Substitutions in a nanobody against a Ralstonia mannitolilytica DUF1364 protein

The target was a DUF1364 domain-containing protein from Ralstonia mannitolilytica.

Target sequence: MTYRDRKLLSVIHELPCMNCGIHGMTQAAHRNEGKGMGIKTSDALVAALCVDCHRELDSGKNWLREERRDFWNRMYVKTMQQLIERGLIEVAK

Starting nanobody, numbered sequentially along the chain: QVQLQESGGGLVQAGGSLRLSCAASAANFELYDMGWYRQAPGKERAAAAAAFKSGSTGAADSVKGRFTISRDNAKNTVYLQMNSLKPEDTAVYYCAAQPDIRTGVFYWGQGTQVTVSS

This is the structural model for those sequences.
């Protein structure tokens, strides 16, 4: 069962883009690995990226699979750090 | 190698305007994502505006509607038009270039001071 969490996805919009730092345009960029047609990975596996950085990750020319994985992973680490340090998610009691 | 040189900073009264310029020494400037970042005293450097290689632009919520970024690929130059300036806009403004988003590497200019007096 794939984890889905609308509230988590909504707070992603409050973060700056983890690559360029721009606020107000941030999307939840799901991990690409394991994607089928129209099927997203877990909502727990999202990186905060603006429209342009997200589009480059998904559609950029001449990216190797390893480069897409590495870039997404770096953005995910920053996203998780920001979610916790800003108090947008908390450890459950 | 990318070298960036900002200009156009200075002292201005609240409500005023300034236009910053950033000249880049770069091959294939049109393939770079460009941005303006600012660092106020005692704060971390934060993004103000970005001009992406796609032609789209973005601005931080705090400056949206007041700051406009533009670029001239023929002149290897990016601009920041700052209108309706406020004292909280006081900062060192840095031009930045990201030639290849995959690497995570940014190149930075030396910065230009913008001071907005009340």
């Amino acid at each position: 069962m794939t984890y889905r969490d609308r509230k988590l996805l909504s707070v992603i919009h409050e973060l700056p883009c983890m690559n360029c730092g721009i606020h107000g345009m941030t999307q939840a960029a799901h991990r690409n690995e394991g994607k089928g047609m129209g099927i997203k990975t877990s909502d727990a596996l999202v990186a905060a990226l603006c429209v342009d950085c997200h589009r480059e990750l998904d559609s950029g020319k001449n990216w190797l699979r390893e480069e897409r994985r590495d870039f997404w992973n770096r953005m995910y680490v920053k996203t998780m750090q920001q979610l916790i340090e800003r108090g947008l998610i908390e450890v459950a009691k | 190698q990318v070298q960036l040189q900002e200009s156009g900073g200075g002292l201005v009264q609240a409500g005023g305007s300034l236009r910053l310029s950033c000249a880049a020494s770069a091959a294939n400037f049109e393939l770079y994502d460009m941005g303006w970042y600012r660092q106020a005293p005692g704060k971390e450097r934060a993004a103000a505006a970005a001009a992406f290689k796609s032609g789209s632009t973005g601005a931080a919520d705090s400056v949206k509607g007041r700051f406009t970024i533009s670029r001239d690929n023929a002149k290897n130059t990016v601009y920041l038009q700052m209108n309706s300036l406020k004292p909280e806009d006081t900062a060192v403004y840095y031009c930045a270039a990201q030639p290849d988003i995959r690497t995570g590497v940014f190149y930075w200019g030396q910065g230009t001071q913008v001071t907005v007096s009340s």

All structures and binding effects described here were computed, and none was measured in an experiment.

The first mutant combined Phe52Gly and Ser56Asn in the nanobody's CDR2. Phe52 had rested against the target's Cys20, Cys50 and Asp52, and Ser56 had hydrogen-bonded to that same aspartate. Predicted affinity decreased sharply. Asn56 kept the hydrogen bond and reached the target's Met25, but Gly52 only grazed the aspartate. Elsewhere, the binder's Ala47 and Ile101 lost touch with the target's Ile22 and Cys53, respectively. Removing the aromatic ring probably left a gap, although the two effects could not be separated. The starting design remained the current lead.

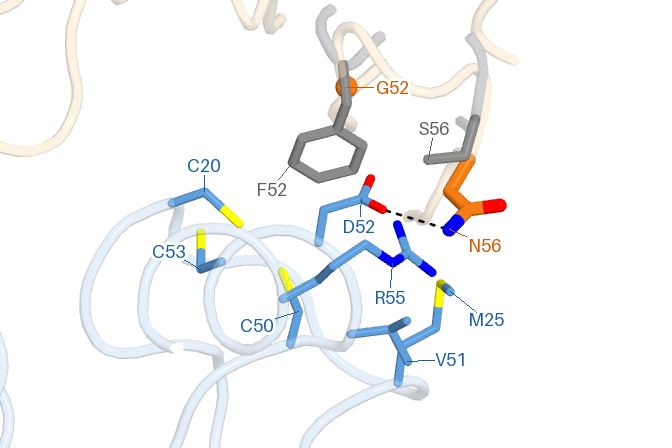
Phe52Gly and Ser56Asn near the target's Cys20, Met25, Cys50 and Asp52, with old side chains in gray, new ones in orange and target residues in blue. Throughout, dashed lines are the polar contacts of just the one model drawn; the text goes by what most predictions agree on, which may be fewer bonds.

Phe52Pro replaced the same ring, together with Phe106Lys in CDR3, where Phe106 had only brushed the target's Asn19 and Cys20. This mutant was much less likely to bind, by the model, and was dropped. It could not be placed reliably on the target, so its contacts were unknown. Proline restricts the backbone and lysine brings a charge, and either may have been a poor stand-in for a flat, nonpolar ring.

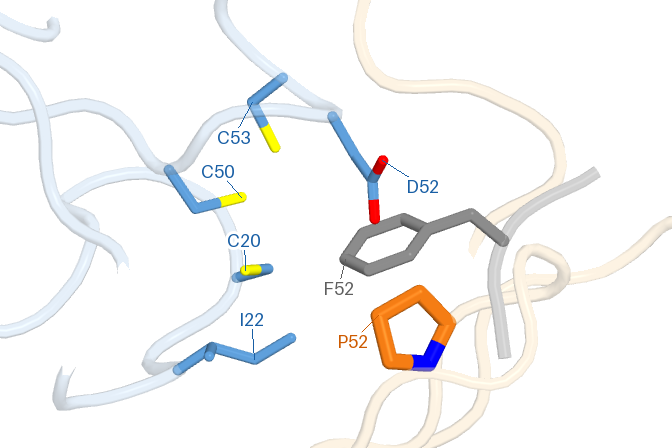
Phe52Pro, shown with the target's Cys20, Ile22, Cys50, Asp52 and Cys53.

Ser54Asp and Ala59Pro both lay in CDR2. Ser54 had hydrogen-bonded to the target's Asp52, while Ala59 had skimmed its Ile22 and His23. The pair was predicted to be very harmful and was not kept. Asp54 formed a salt bridge with the target's Arg55, but gave up the hydrogen bond and put a negative charge beside Asp52. Repulsion plausibly outweighed the new bridge. Pro59 made the same faint contacts as alanine, though it may also have strained the backbone.

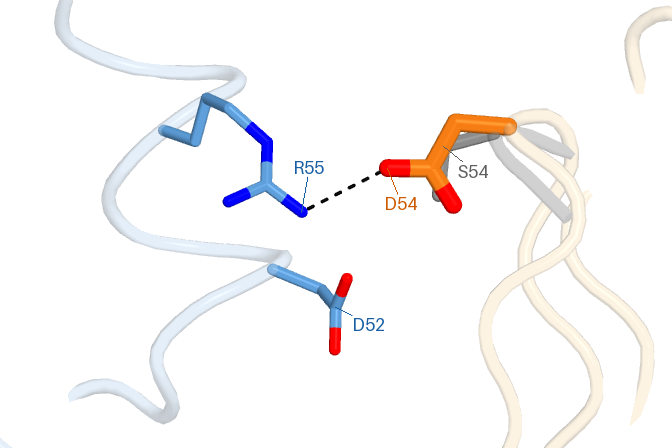
Ser54Asp beside the target's Asp52 and Arg55.

Arg102Lys and Thr103Arg altered neighbors in CDR3. Arg102 had lain against the target's Trp63 and Glu67, with a salt bridge to Glu67, a hydrogen bond to the backbone of Asn62, and another from its own backbone to Arg74. Thr103 had hardly reached Arg74. The mutant was predicted to bind worse and was set aside. Lys102 lost the salt bridge and the bond to Asn62, while Arg103 gained nothing. Positive charge alone seemed insufficient, perhaps because arginine's broad guanidinium group can engage several partners at once.

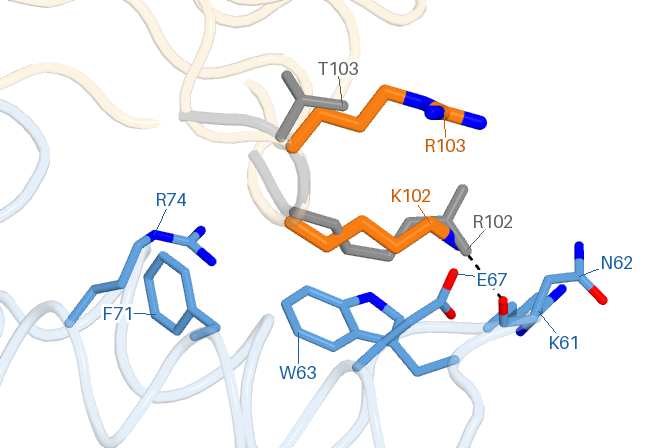
Arg102Lys and Thr103Arg with the target's Asn62, Trp63, Glu67 and Arg74.

Gly104Glu and Phe106Tyr changed CDR3 residues at the margin of the interface, Gly104 near the target's Arg74 and Phe106 near its Asn19 and Cys20. Predicted affinity fell steeply, and neither was retained. Yet Glu104 formed salt bridges with the target's Arg74 and Lys78 and touched Met75, and Tyr106 hydrogen-bonded to the backbone of Asn19. The binder's framework Tyr37 did stop resting against Cys20, but the contacts explained little of so large a drop. The loop may have needed glycine's flexibility.

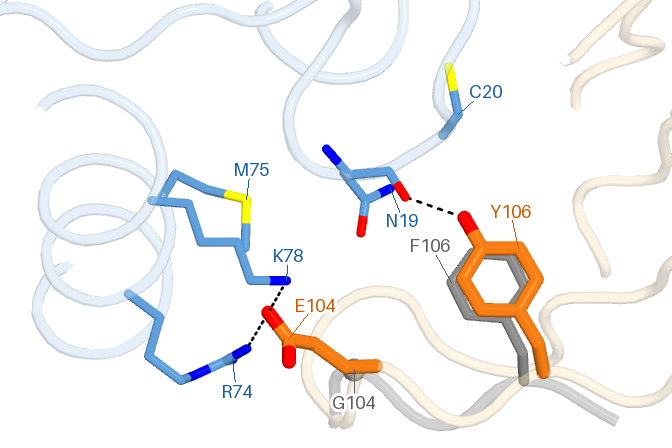
Gly104Glu and Phe106Tyr with the target's Asn19, Cys20, Arg74, Met75 and Lys78.

Tyr32Phe in CDR1 and Val105Glu in CDR3 replaced residues with no lasting contact with the target. They were predicted to be harmless but brought no gain, so the current lead stood. Neither new side chain engaged the target, which probably explained why even an added charge was tolerated.

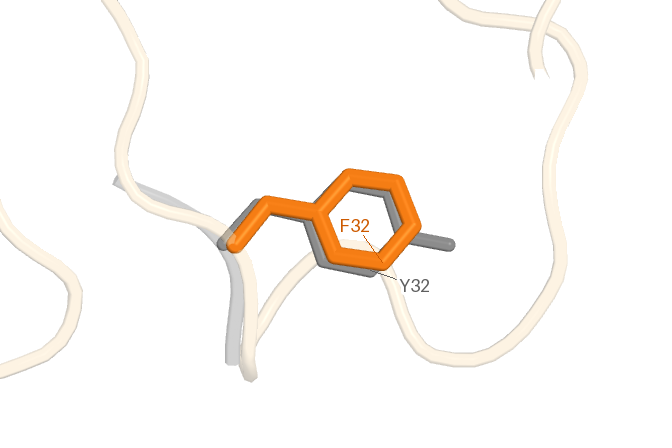
Tyr32Phe, with no target residue near enough to be drawn.

Ser56Gly removed a hydroxyl that had bonded to the target's Asp52, and Phe106Ala removed the ring beside its Asn19 and Cys20. The model made this mutant far less likely to bind, and it was discarded. No dependable bound arrangement emerged. The missing hydrogen bond could have been responsible, or Phe106 may have supported the shape of CDR3 despite its slight contact with the target.

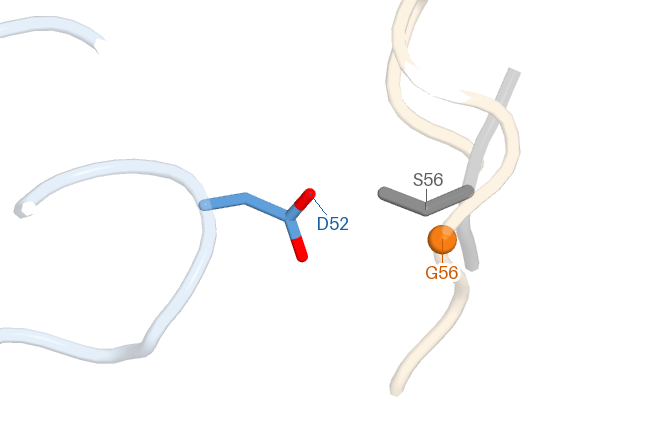
Ser56Gly next to the target's Asp52.

Gly58Glu and Ala59Tyr enlarged small CDR2 residues. Gly58 had lightly touched the target's Ile22 and Met25, and Ala59 its Ile22 and His23. Predicted affinity was essentially unchanged, and the pair was not adopted. Glu58 met the target's Met25, Cys50 and Asp52 and hydrogen-bonded to the Asp52 backbone, while Tyr59 stayed peripheral. However, the glutamate brought like charges together, and the binder's Phe52 lost contact with the target's Cys20. Gains and losses may have cancelled.

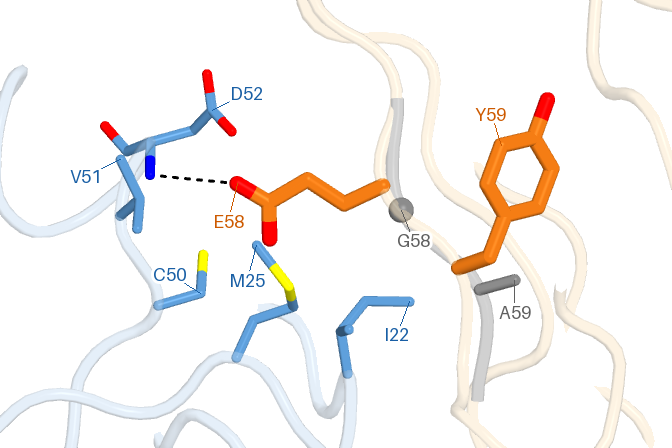
Gly58Glu and Ala59Tyr near the target's Ile22, Met25, Cys50 and Asp52.

Thr57Val in CDR2 was paired with Gly104Thr in CDR3. The old residues had just brushed the target's Met25 and Arg74, respectively. This combination was predicted to be harmful and was left behind. Val57 made no steady contact, and Thr104 leaned on the target's Phe71. As with glutamate, a side chain at position 104 added contact without benefit, again hinting that the loop preferred glycine.

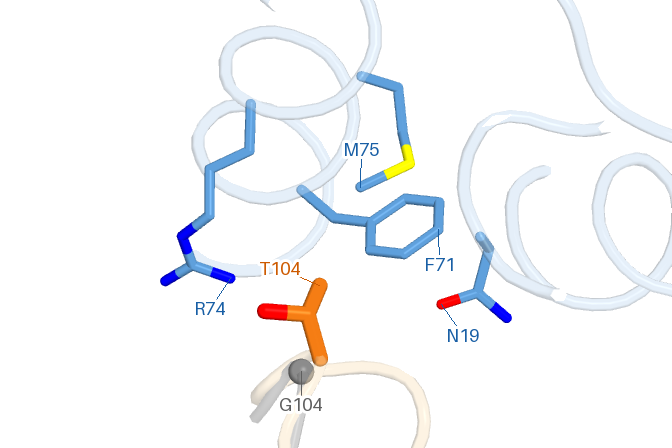
Gly104Thr among the target's Asn19, Phe71, Arg74 and Met75.

Thr57Val appeared again, now with Ile101Thr. In CDR3, Ile101 had nestled among the target's Asn19, Cys53, Glu56, Trp63 and Phe71. The mutant was predicted to bind about as well as the current lead, which stayed in place. Val57 again lacked steady contact, and Thr101 held on to Glu56, Trp63 and Phe71 while losing Asn19 and Cys53. The pocket apparently tolerated a smaller, more polar residue. The result also pointed to Gly104Thr as the likelier culprit in the previous mutant.

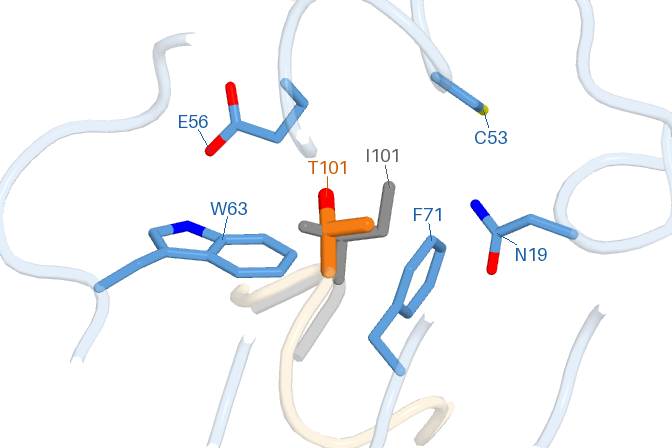
Ile101Thr with the target's Asn19, Cys53, Glu56, Trp63 and Phe71.

Ala59Leu and Ile101Met changed the residue skimming the target's Ile22 and His23 and the one in the pocket by its Trp63 and Phe71. Predicted affinity increased, and this mutant became the current lead. Leu59 remained on the fringe, whereas Met101 kept all of isoleucine's partners and also reached the target's Leu57. Methionine's longer, flexible side chain probably filled the largely nonpolar pocket more fully, although a contribution from Leu59 could not be excluded.

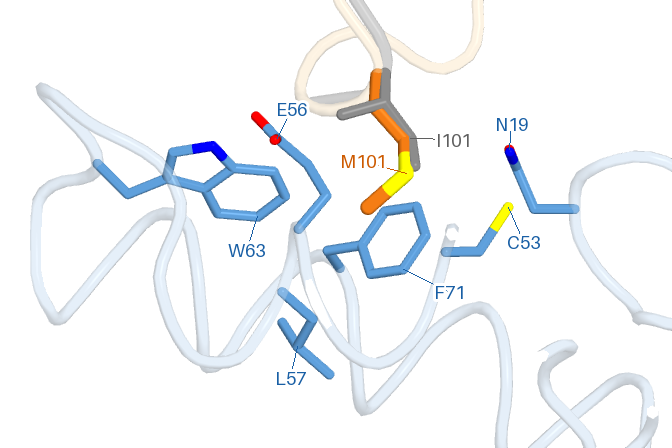
Ile101Met with the target's Asn19, Cys53, Glu56, Leu57, Trp63 and Phe71.

On that background came Ala50Val and Gly58Ala in CDR2. Ala50 had sat against the target's Ile22, and Gly58 had grazed Ile22 and Met25. The mutant was predicted to bind better and took over as the current lead, carrying Leu59 and Met101 with it. Val50 touched the target's Cys20 as well as Ile22, and Ala58 settled against Ile22. These small nonpolar additions likely tightened the fit around that target loop, though neither was tested alone.

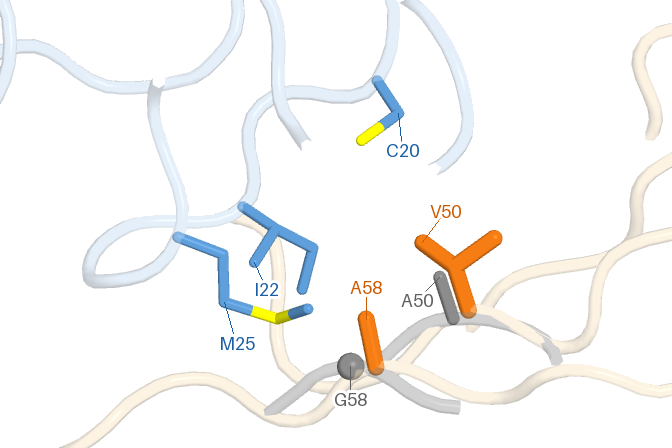
Ala50Val and Gly58Ala around the target's Cys20, Ile22 and Met25.

Ala58Val and Leu59Ile followed, at one residue resting on the target's Ile22 and another only near Ile22 and His23. The model found binding about equally likely, so Ala58 and Leu59 stayed. The branched replacements had the same partners as before, suggesting that a methyl group at position 58 already supplied the useful contact.

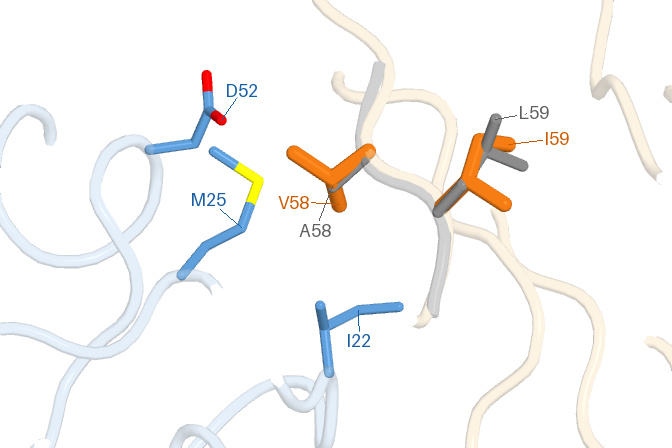
Ala58Val and Leu59Ile near the target's Ile22, Met25 and Asp52.

Met101Gln and Gly104Asp replaced the pocket-filling methionine and the glycine near the target's Arg74. Predicted affinity decreased greatly, and both were rejected. Gln101 hydrogen-bonded to the backbone of the target's Cys53 but no longer reached Leu57, and Asp104 formed salt bridges with its Arg74 and Lys78. Burying an amide may have been costly, but threonine had shown that some polarity was tolerable at 101. Suspicion therefore also fell on position 104, where every replacement had accompanied a predicted loss.

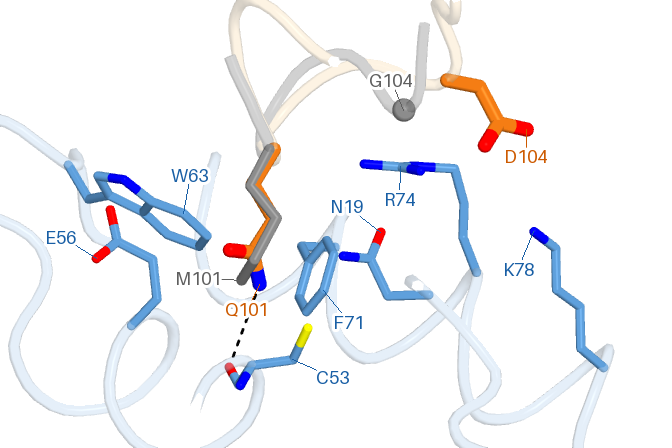
Met101Gln and Gly104Asp with the target's Cys53, Trp63, Phe71, Arg74 and Lys78.

Ala58Leu enlarged the residue on the target's Ile22, while Arg102Leu removed the side chain that had bonded to its Asn62 and Glu67. The mutant was predicted to bind far worse and went no further. Leu58 spread onto the target's Met25, Cys50, Val51 and Asp52. Leu102 still lay against Trp63 and Glu67 but could form neither side-chain bond, and the binder's Met101 slipped away from the target's Leu57. The added nonpolar contact apparently could not replace arginine's polar bonds, and Leu58 may itself have crowded the interface.

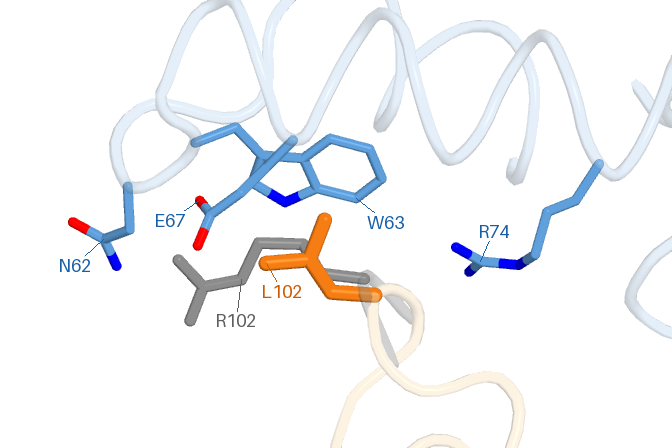
Arg102Leu with the target's Asn62, Trp63, Glu67 and Arg74.

Ser56Ala and Arg102Gln changed the hydrogen-bond partner of the target's Asp52 and the salt-bridge partner of its Glu67. Together they were predicted to be strongly harmful, leaving the current lead unchanged. Ala56 lost the hydrogen bond. Gln102 preserved arginine's contacts, including the bond to the target's Asn62, except for the salt bridge. That bridge had now been missing with lysine, leucine and glutamine alike, which suggested that it mattered, though Ser56Ala could have shared the blame.

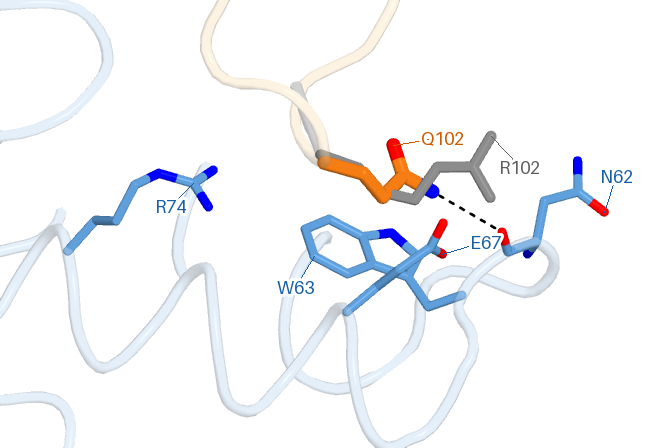
Arg102Gln with the target's Asn62, Trp63, Glu67 and Arg74.

Ser56Ala was also combined with Gln98Leu in CDR3. Ser56 had hydrogen-bonded to the target's Asp52, and Gln98 to its Asn19. This mutant was much less likely to bind, by the model, and was not carried forward. Both nonpolar replacements made only glancing contact with their former partners. Losing the hydrogen bonds was the likely cause, with each one's share unresolved.

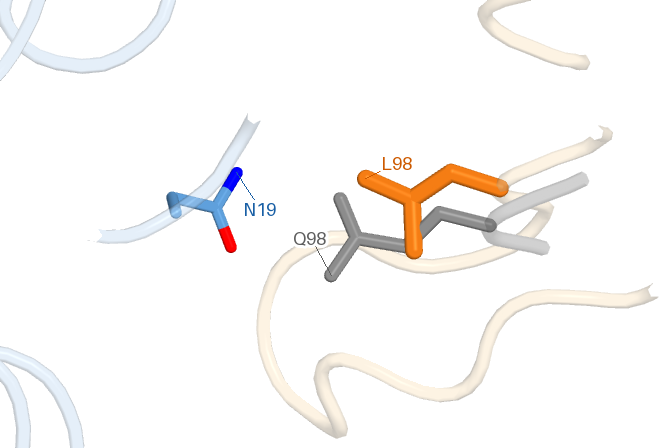
Gln98Leu beside the target's Asn19.

The best design overall carried Ala50Val, Gly58Ala, Ala59Leu and Ile101Met. It was predicted to bind better than the starting nanobody, and its interface was modelled with confidence.

Final nanobody: QVQLQESGGGLVQAGGSLRLSCAASAANFELYDMGWYRQAPGKERAAAAVAFKSGSTALADSVKGRFTISRDNAKNTVYLQMNSLKPEDTAVYYCAAQPDMRTGVFYWGQGTQVTVSS

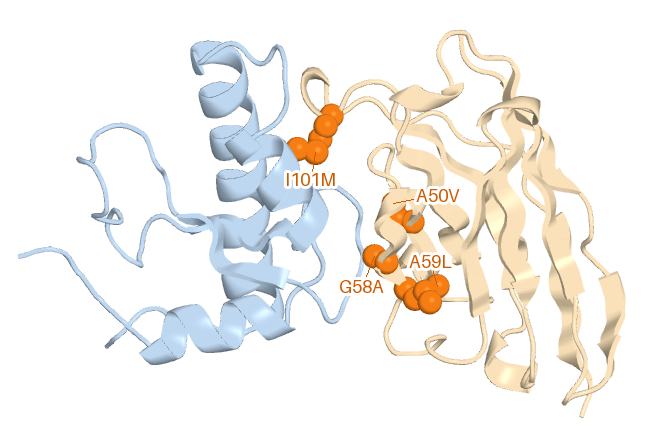
The whole final complex, with the target in pale blue, the binder in pale orange and side chains that differ from the start as orange spheres.

Against this target, the predictions favored a closer nonpolar fit with the existing polar bonds left intact. That meant methionine at binder position 101, reaching the target's Leu57 beside Trp63 and Phe71, and small nonpolar side chains at 50 and 58 against its Ile22. They also favored keeping the ring of Phe52, Arg102 for the target's Glu67 and Asn62, Ser56 for its Asp52, and Gln98 for its Asn19. The binder's Tyr37 and Ala47 on the target's Cys20 to Ile22 loop, and its Lys53 bridging to the target's Glu56, completed the modelled interface but were never varied.

The predictions argued against an acidic residue at binder position 54, next to the target's Asp52, and against replacing Gly104 or Phe106, even when new salt bridges or hydrogen bonds appeared. Binder positions 32, 57, 59 and 105 looked more permissive. Because substitutions always came in pairs, each of these preferences was an inference about predicted binding.